Q: The target is the regulatory protein MarR from Gordonia, perhaps one domain of it, and the binder is a 76-residue minibinder. What are the starting sequences?
Target, MarR: MPERHEDPLLLQLLRAAQLISDRLAPVLDDCGVTGEQWRVLEVLAAGEGLPMTDLSRLAVLPPASATRAVDRLISLALVYRRADPLDRRRVMVFLSPHGAQTTATVGERRRAIERELAGAIGSRRYLGITDGLDHLIRAQTATGDDAADRSATDLSATDLSATSG
Binder, starting design: MSKKEMFKEALKLFVEWAKKRGEKPEEYIFIFFESLSKENKKILLKAYYEFLKEQGEEEYKKAEKYLKKMEKILKE

Folding the sequences together gives this model.
């Protein structure tokens, strides 16, 4: 009987991400976008536009990869660039109406995949993973985001700020 | 679907989105145009002329100022 192997956390996360990405790949192929391009779309869908530096960080892409993904998405009419109305030196990236429609469609199918995963391992276990990952990420995020909480020791651990990972 | 046809679909969505919000679609289409490579700017301009032909003279007149700006940019 093979001995159970305890992988380091990073390897577990990479394997899980790959498996989830493989489930999503047919959906993305139908829409003509890659996984990196989808990460950019998904990050943009959460807000009202982002500068390239924030987009690169939030989509977890090297700056050059983020630029190539954005350029390709612009060529697909899924995003556009615009000078920041509040600071014209800053160029912001936005979803186009076509990008918003594509993102909503793919997002619904992504949520269906996530429901299948939750069903396969149980909702409690699934929520434990997503909650645990959220807390881990918040704990490791740059301290500048929650500087006030860094000095407050009377709060629960869930209020503790994190360094960026 | 050809790049031109994809752009025509995007233009339709820009118009629907902008009119729903009380915005001028020709302004947003121009902003999108400015984002594109030179090659894709040419394709979009062709798609926009075809799209406007399908929409009628009123829509063409609203876009006319921006069409002139687009042509000027492509000559440079």
């Amino acid at each position: 009987m093979p001995e159970r192997h305890e992988d380091p956390l990073l390897l577990q996360l990479l394997r899980a991400a790959q498996l989830i990405s493989d489930r999503l790949a047919p959906v993305l192929d139908d829409c003509g976008v890659t996984g990196e391009q989808w990460r950019v779309l998904e990050v943009l869908a959460a807000g009202e536009g982002l500068p390239m530096t924030d987009l690169s960080r939030l989509a977890v892409l090297p700056p050059a990869s983020a630029t190539r993904a954005v350029d390709r998405l612009i060529s697909l009419a899924l995003v556009y660039r615009r000078a920041d109305p509040l600071d014209r030196r800053r160029v912001m990236v936005f979803l186009s109406p076509h990008g918003a429609q594509t993102t909503a469609t793919v997002g619904e199918r992504r949520r269906a995949i996530e429901r299948e995963l939750a069903g396969a391992i149980g909702s409690r276990r699934y929520l434990g993973i997503t909650d645990g990952l959220d807390h881990l990420i918040r704990a490791q995020t740059a301290t500048g985001d929650d500087a006030a909480d860094r000095s407050a020791t009377d709060l629960s651990a869930t209020d503790l700020s994190a360094t960026s990972g | 679907m050809s790049k031109k046809e994809m752009f025509k679909e995007a233009l339709k969505l820009f118009v629907e989105w902008a009119k729903k919000r009380g915005e001028k679609p020709e302004e947003y289409i121009f902003i999108f145009f400015e984002s594109l490579s030179k090659e894709n700017k040419k394709i979009l301009l062709k798609a926009y002329y075809e799209f406007l032909k399908e929409q009628g003279e009123e829509e063409y007149k609203k876009a006319e100022k921006y069409l002139k700006k687009m042509e000027k940019i492509l000559k440079e």

A: Those two chains are the starting point, and a caution goes with them: the structures are computed, and whether a change strengthens or weakens binding is likewise a computer prediction that no experiment has checked.

Q: Where does the binder sit?

A: On a patch of the target built from helix residues R72, I74, S75, L76, P97, H98 and Q101, strand residues V79, Y80, R81 and R82, and loop residues A77 and S96. The binder covers it mostly with two helices. From helix 1, M6 rests on the target's L76, F7 on A77, L13 on H98, F14 on Y80, S96 and P97, and W17 on P97. K3, on the same helix, hydrogen-bonds to the backbone of S75 but lies near R72, another positive charge. From helix 2, I31 touches Y80 and R82, F32 touches A77 and Y80, and S35 touches I74 and Y80 while its side chain hydrogen-bonds to the backbone of R81. L36, in the loop just after, leans on I74.

Q: The first round makes two changes to the binder, W17E on helix 1 and I31D on helix 2. Does W17E+I31D help or hurt?

A: Helps, by prediction, and both changes are carried into the parent sequence. E17 still lies against the target's P97, and D31 still reaches Y80 and R82, as the larger greasy side chains did. A likely reason is charge, since D31 puts a negative group beside the positive R82. The two changes arrive together, so neither can claim the gain alone.

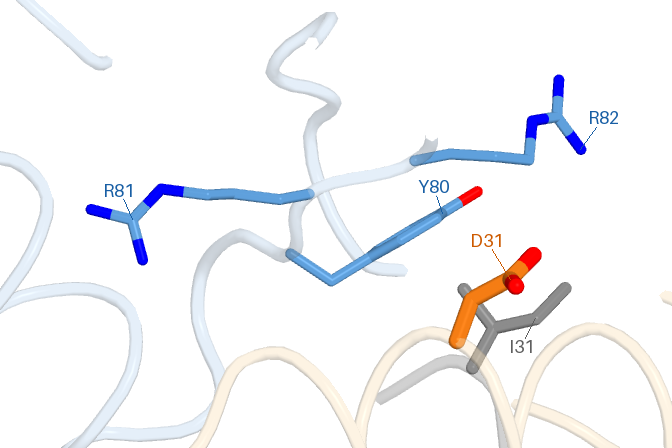
I31D on the binder near target residues Y80, R81 and R82, with the old side chain in gray, the new one in orange and the target's residues in blue. Each close-up shows one of several predicted models, with close polar atoms joined by dashes; only those that persist from model to model count as bonds in the text.

Q: Next come two helix 1 changes, A10E+F14Y. How would you rate them as a modification to the binder's binding?

A: Harmful, most likely, and by a large margin, so the parent sequence stays as it is. In the parent, A10 only grazes the target's A77, while F14 lies against Y80, S96 and P97. With both changes the model can no longer place the binder with confidence, so there are no new contacts to read. Perhaps the added polarity, a charge at 10 and a hydroxyl at 14, suits this greasy stretch poorly. The round can't say which change does the damage.

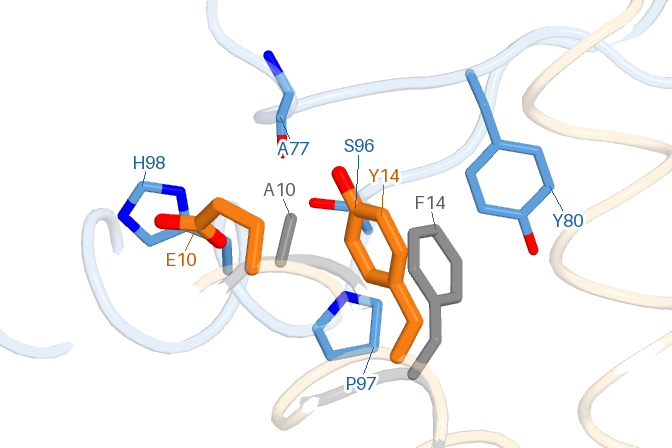
A10E and F14Y laid onto the earlier design's pose, near target residues A77, Y80, S96, P97 and H98.

Q: Does F7V+A10V, again on helix 1, undermine what the parent sequence already does well against the target?

A: Yes, it is predicted to undermine it badly, and neither change is kept. F7 covers the target's A77 in the parent, with A10 just touching the same residue. The variant gets no reliable placement. Valine is smaller than phenylalanine and larger than alanine, so the pair may leave a gap at 7 and crowd 10, though the two effects can't be separated.

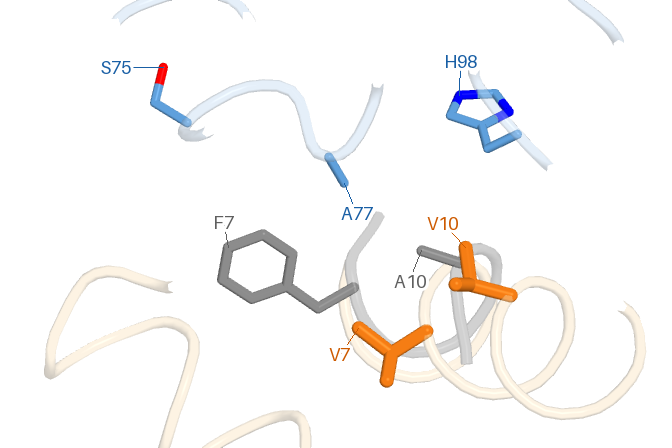
F7V and A10V on the binder near target residues S75, A77 and H98.

Q: Does M6W+S35L, one change on each of the two contacting helices, help or hurt?

A: Hurts, and the predicted loss is large, so the parent sequence is unchanged. M6 sits on the target's L76. S35 touches I74 and Y80, and its side chain hydrogen-bonds to the backbone of R81. Leucine can't make that hydrogen bond, and both new side chains are bulkier than the old ones, which may be why the model finds no dependable pose. The blame can't be divided between them.

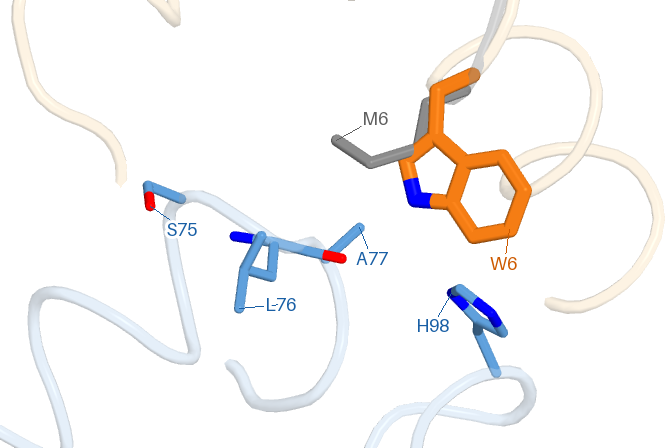
M6W laid onto the earlier design's pose, near target residues S75, L76, A77 and H98.

Q: Now a single change, A10H. How does it rate as a modification to the binder's binding?

A: Harmful, most likely, and severely so; A10 stays. The alanine does little more than brush the target's A77, yet replacing it alone is enough to cost the model its confident placement. Histidine is much larger and more polar, and the likeliest inference is that this spot has little room. Here, at least, the loss belongs to position 10 and nothing else.

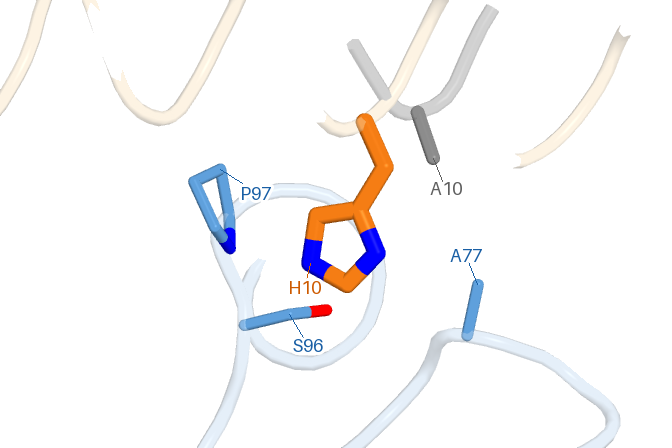
A10H on the binder near target residues A77, S96 and P97.

Q: Does M6K+F32K, which puts a lysine on each contacting helix, undermine what the parent sequence already does well against the target?

A: Yes, heavily, according to the prediction, and both residues stay as they were. M6 lies on the target's L76, and F32 is in contact with I74, A77 and Y80. Both are greasy side chains on a largely greasy surface, and lysine brings a positive charge to a target patch that already holds several arginines. That probably explains why no believable pose emerges, but the pair was tested only as a pair.

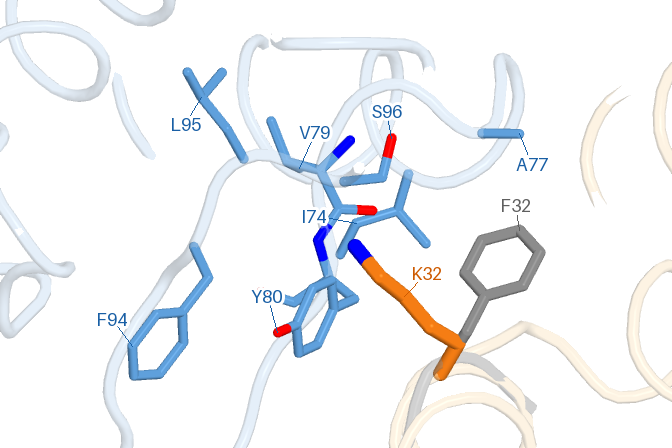
F32K laid onto the earlier design's pose, near target residues I74, A77, V79, Y80, F94, L95 and S96.

Q: Another single change: S35W on helix 2. Does it help or hurt?

A: Hurts, with a large predicted loss, so S35 remains. The serine is small, touches the target's I74 and Y80, and hydrogen-bonds through its side chain to the backbone of R81. Tryptophan is far bigger, and the interface can't be modelled with confidence once it is there. Lack of space is the simplest inference, and this time no second change shares the blame.

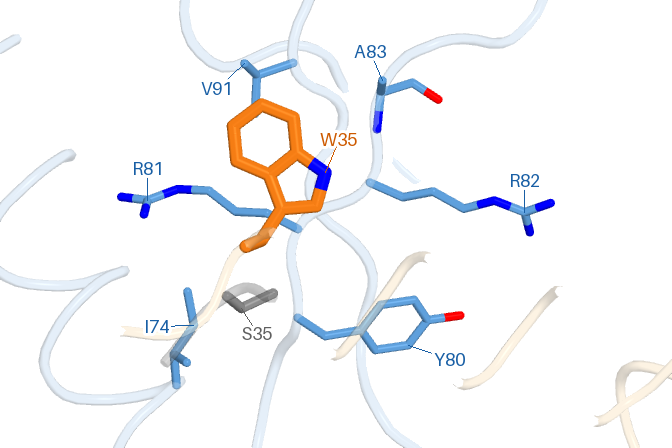
S35W on the binder near target residues I74, Y80, R81, R82, A83 and V91.

Q: How would you rate F14W, on helix 1, as a modification to the binder's binding?

A: Beneficial, most likely, and W14 joins the parent sequence. The tryptophan contacts the same three target residues as the phenylalanine did: Y80, S96 and P97. One contact elsewhere goes, as S35 no longer touches Y80. A larger aromatic face over the same spot is a plausible source of the gain, although the list of contacts itself doesn't grow.

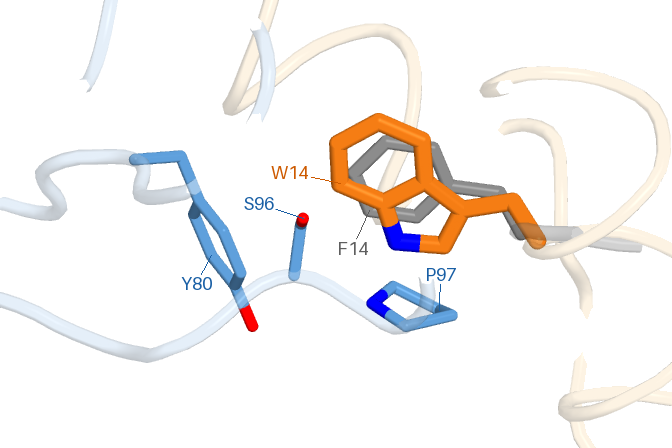
F14W on the binder near target residues Y80, S96 and P97.

Q: Does E17T+F32M undermine what the parent sequence already does well against the target?

A: Yes, and the predicted damage is large, so E17 and F32 both stay. E17 rests against the target's P97, and F32 spans I74, A77 and Y80. The variant has no pose worth trusting. Methionine is greasy but not aromatic, so losing the flat ring of F32 may matter. E17T changes in the same round, though, and could contribute.

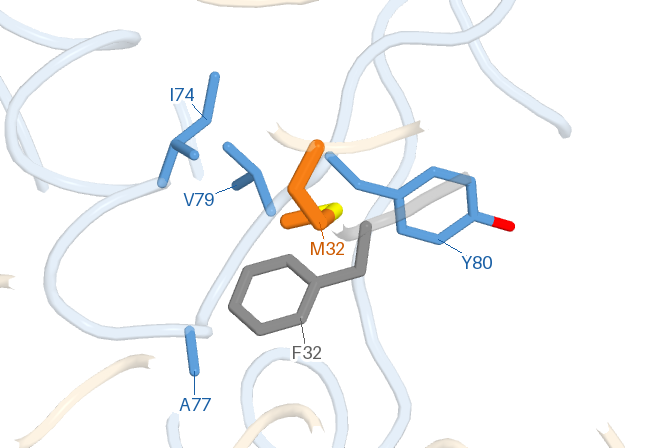
F32M on the binder near target residues I74, A77, V79 and Y80.

Q: D31E keeps the negative charge and lengthens the side chain. Does it help or hurt?

A: Hurts, by a plain but not drastic predicted margin, so D31 stays. Before and after, the residue touches the target's Y80 and R82 and forms a salt bridge with R82. The contacts therefore don't explain the drop. The extra length is the only chemical difference, so the shorter acid seems to suit this position better.

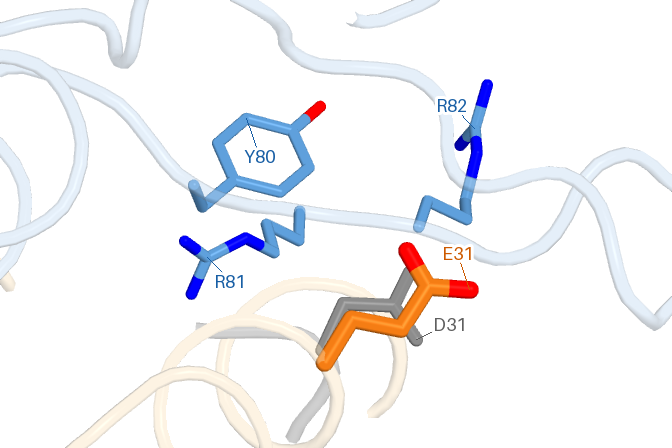
D31E on the binder near target residues Y80, R81 and R82.

Q: Y28N+N40D changes helix 2 and helix 3. How does it rate as a modification to the binder's binding?

A: Beneficial, most likely, and both changes enter the parent sequence. The contacts don't show why. Y28 lies on the target's Y80, whereas N28 only skims Y80 and R82. D40 lightly touches S75, just as N40 did, and K3 loses its hydrogen bond to the backbone of S75. On paper that is a thinner interface. The new negative charge at 40 may favor a target patch rich in arginine, but that is a guess, and the gain can't be assigned to either change.

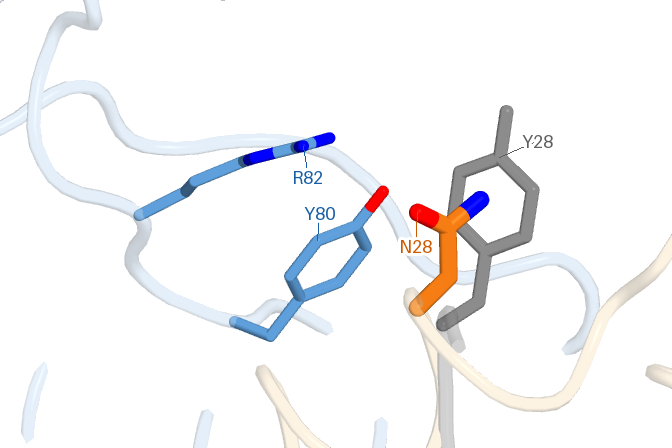
Y28N on the binder near target residues Y80 and R82.

Q: Does E27Y+D31A, both on helix 2, undermine what the parent sequence already does well against the target?

A: No, it keeps pace: predicted binding is about the same. With no gain to bank, the parent sequence keeps E27 and D31. E27 has no steady contact with the target, while Y27 settles on R82. A31 still touches Y80 and R82 as D31 does, and N28 now lies against Y80. The new tyrosine contact may offset the loss of the acid beside R82, but only testing each change alone would show that.

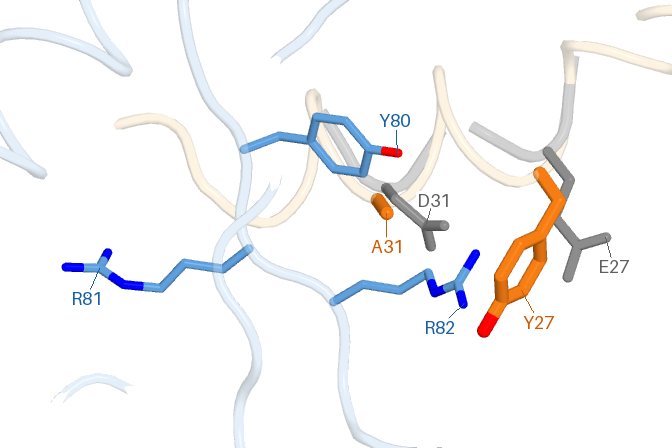
E27Y and D31A on the binder near target residues Y80, R81 and R82.

Q: Does F7H+F32K help or hurt?

A: Hurts, and by a large predicted margin; both phenylalanines stay. F7 covers the target's A77, and F32 reaches I74, A77 and Y80. Replacing both with more polar side chains leaves the model without a confident pose, which fits a need for greasy contact here. Which loss weighs more is unknown.

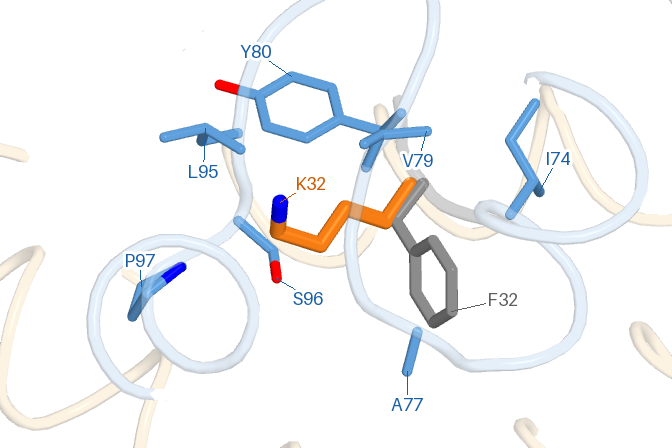
F32K laid onto the earlier design's pose, near target residues I74, A77, V79, Y80, L95, S96 and P97.

Q: N28F+D40E puts an aromatic at 28 and a longer acid at 40. How would you rate it as a modification to the binder's binding?

A: Harmful, most likely, and strongly so, which leaves N28 and D40 in place. This is a puzzle, because the modelled contacts increase. F28 lies on the target's Y80, S96 and P97, where N28 barely reached Y80 and R82. E40 contacts S75 and hydrogen-bonds to it, and K3 also gains hydrogen bonds to S75, one of them to its backbone. W14 shifts, picking up A77 but losing Y80. The contacts don't account for the result, and a longer list of them is clearly no guarantee of a better prediction.

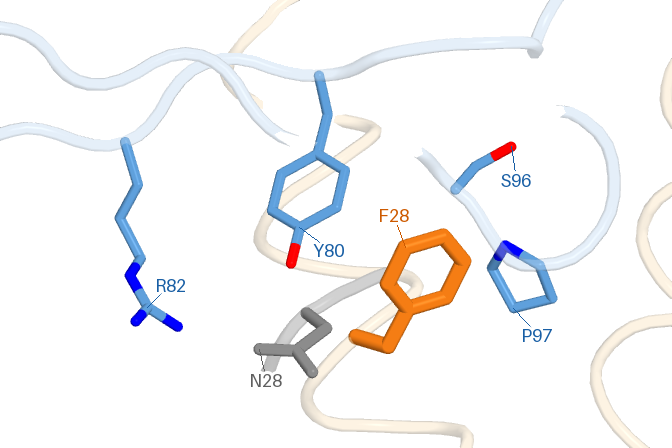
N28F on the binder near target residues Y80, R82, S96 and P97.

Q: Does L36P, in the loop after helix 2, undermine what the parent sequence already does well against the target?

A: Yes, severely, by prediction, so L36 stays. The leucine leans on the target's I74. Proline is smaller and restricts the backbone, and with it the model can't settle on a pose. A disturbed loop is a reasonable inference, and as the only change in the round, L36P accounts for the whole loss.

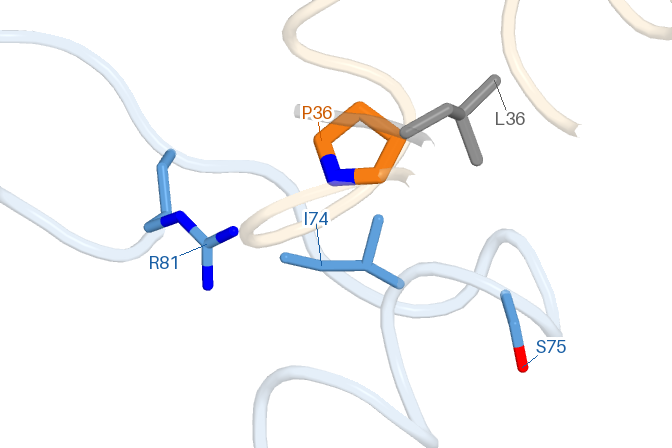
L36P laid onto the earlier design's pose, near target residues I74, S75 and R81.

Q: Does E27Y+S35Y, two tyrosines on helix 2, help or hurt?

A: Hurts, with a large predicted loss, and neither change is adopted. E27 makes no steady contact with the target. S35 touches I74 and is tied to R81 twice: its backbone hydrogen-bonds to R81, and its side chain hydrogen-bonds to R81's backbone. No secure pose survives the pair. Tyrosine keeps a hydroxyl but is much larger than serine, so size again looks like the problem at 35, with E27Y's share unresolved.

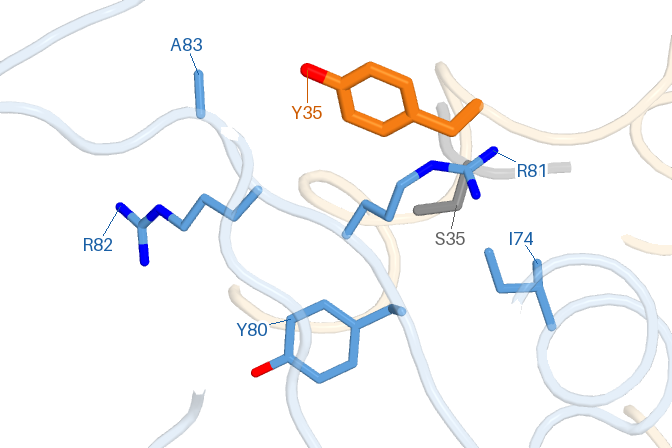
S35Y laid onto the earlier design's pose, near target residues I74, Y80, R81, R82 and A83.

Q: How does K3L+D40F, which removes a charge from helix 1 and another from helix 3, rate as a modification to the binder's binding?

A: Harmful, most likely, by a wide margin, so K3 and D40 stay. K3 sits near the target's R72, like charge beside like charge, and D40 just touches S75. Removing K3's awkward charge might have been expected to help, yet the pair leaves no confident pose. Losing the acid at 40 may be part of it, but the contacts don't settle the matter.

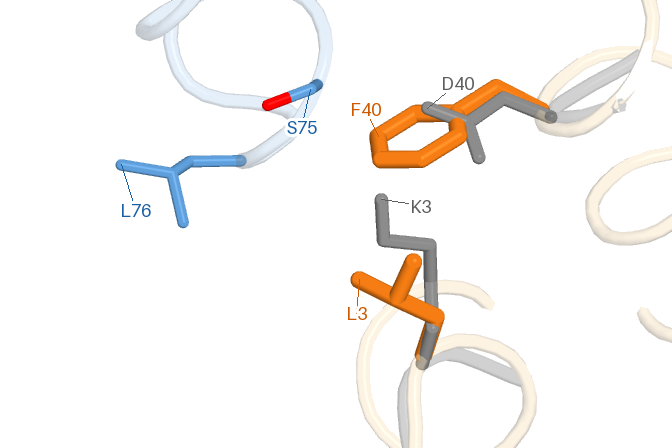
K3L and D40F laid onto the earlier design's pose, near target residues S75 and L76.

Q: So which sequence is the overall best?

A: The parent sequence as it now stands, carrying W17E, I31D, F14W, Y28N and N40D. It is predicted to bind far better than the starting design, and its modelled interface is confident.
Final binder: MSKKEMFKEALKLWVEEAKKRGEKPEENIFDFFESLSKEDKKILLKAYYEFLKEQGEEEYKKAEKYLKKMEKILKE

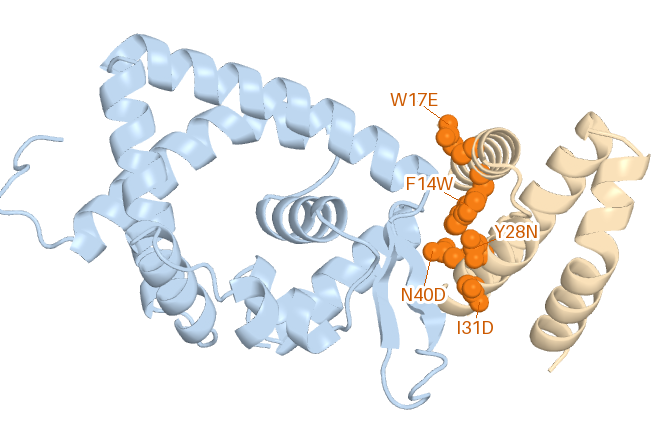
The whole final complex, with the target in pale blue, the binder in pale orange and the side chains that differ from the start as orange spheres.

Q: What does this target want from a binder?

A: The predictions favor a greasy core on helix 1 and helix 2, with small or acidic residues at particular places around it. M6 on L76, F7 on A77, and F32 across I74, A77 and Y80 look best left alone, though every replacement there came with a second change. Position 14 wants a large aromatic, and tryptophan is favored over phenylalanine on its own evidence. L13, against P97, H98 and Q101, was never varied.

Small residues matter as well. Position 10 should stay alanine, since histidine alone is predicted to be ruinous. Position 35 should stay serine, which is compact and hydrogen-bonds to R81; tryptophan alone fails there, and leucine and tyrosine fail in company. L36 should not become proline.

Near R82, aspartate at 31 is favored over glutamate, though alanine held level when paired with E27Y. E17 against P97 and the N28 and D40 pair belong to the best design, but their separate worth is untested. Above all, avoid lysine in the greasy core and bulk at 10 or 35, and don't judge a change by its number of contacts alone.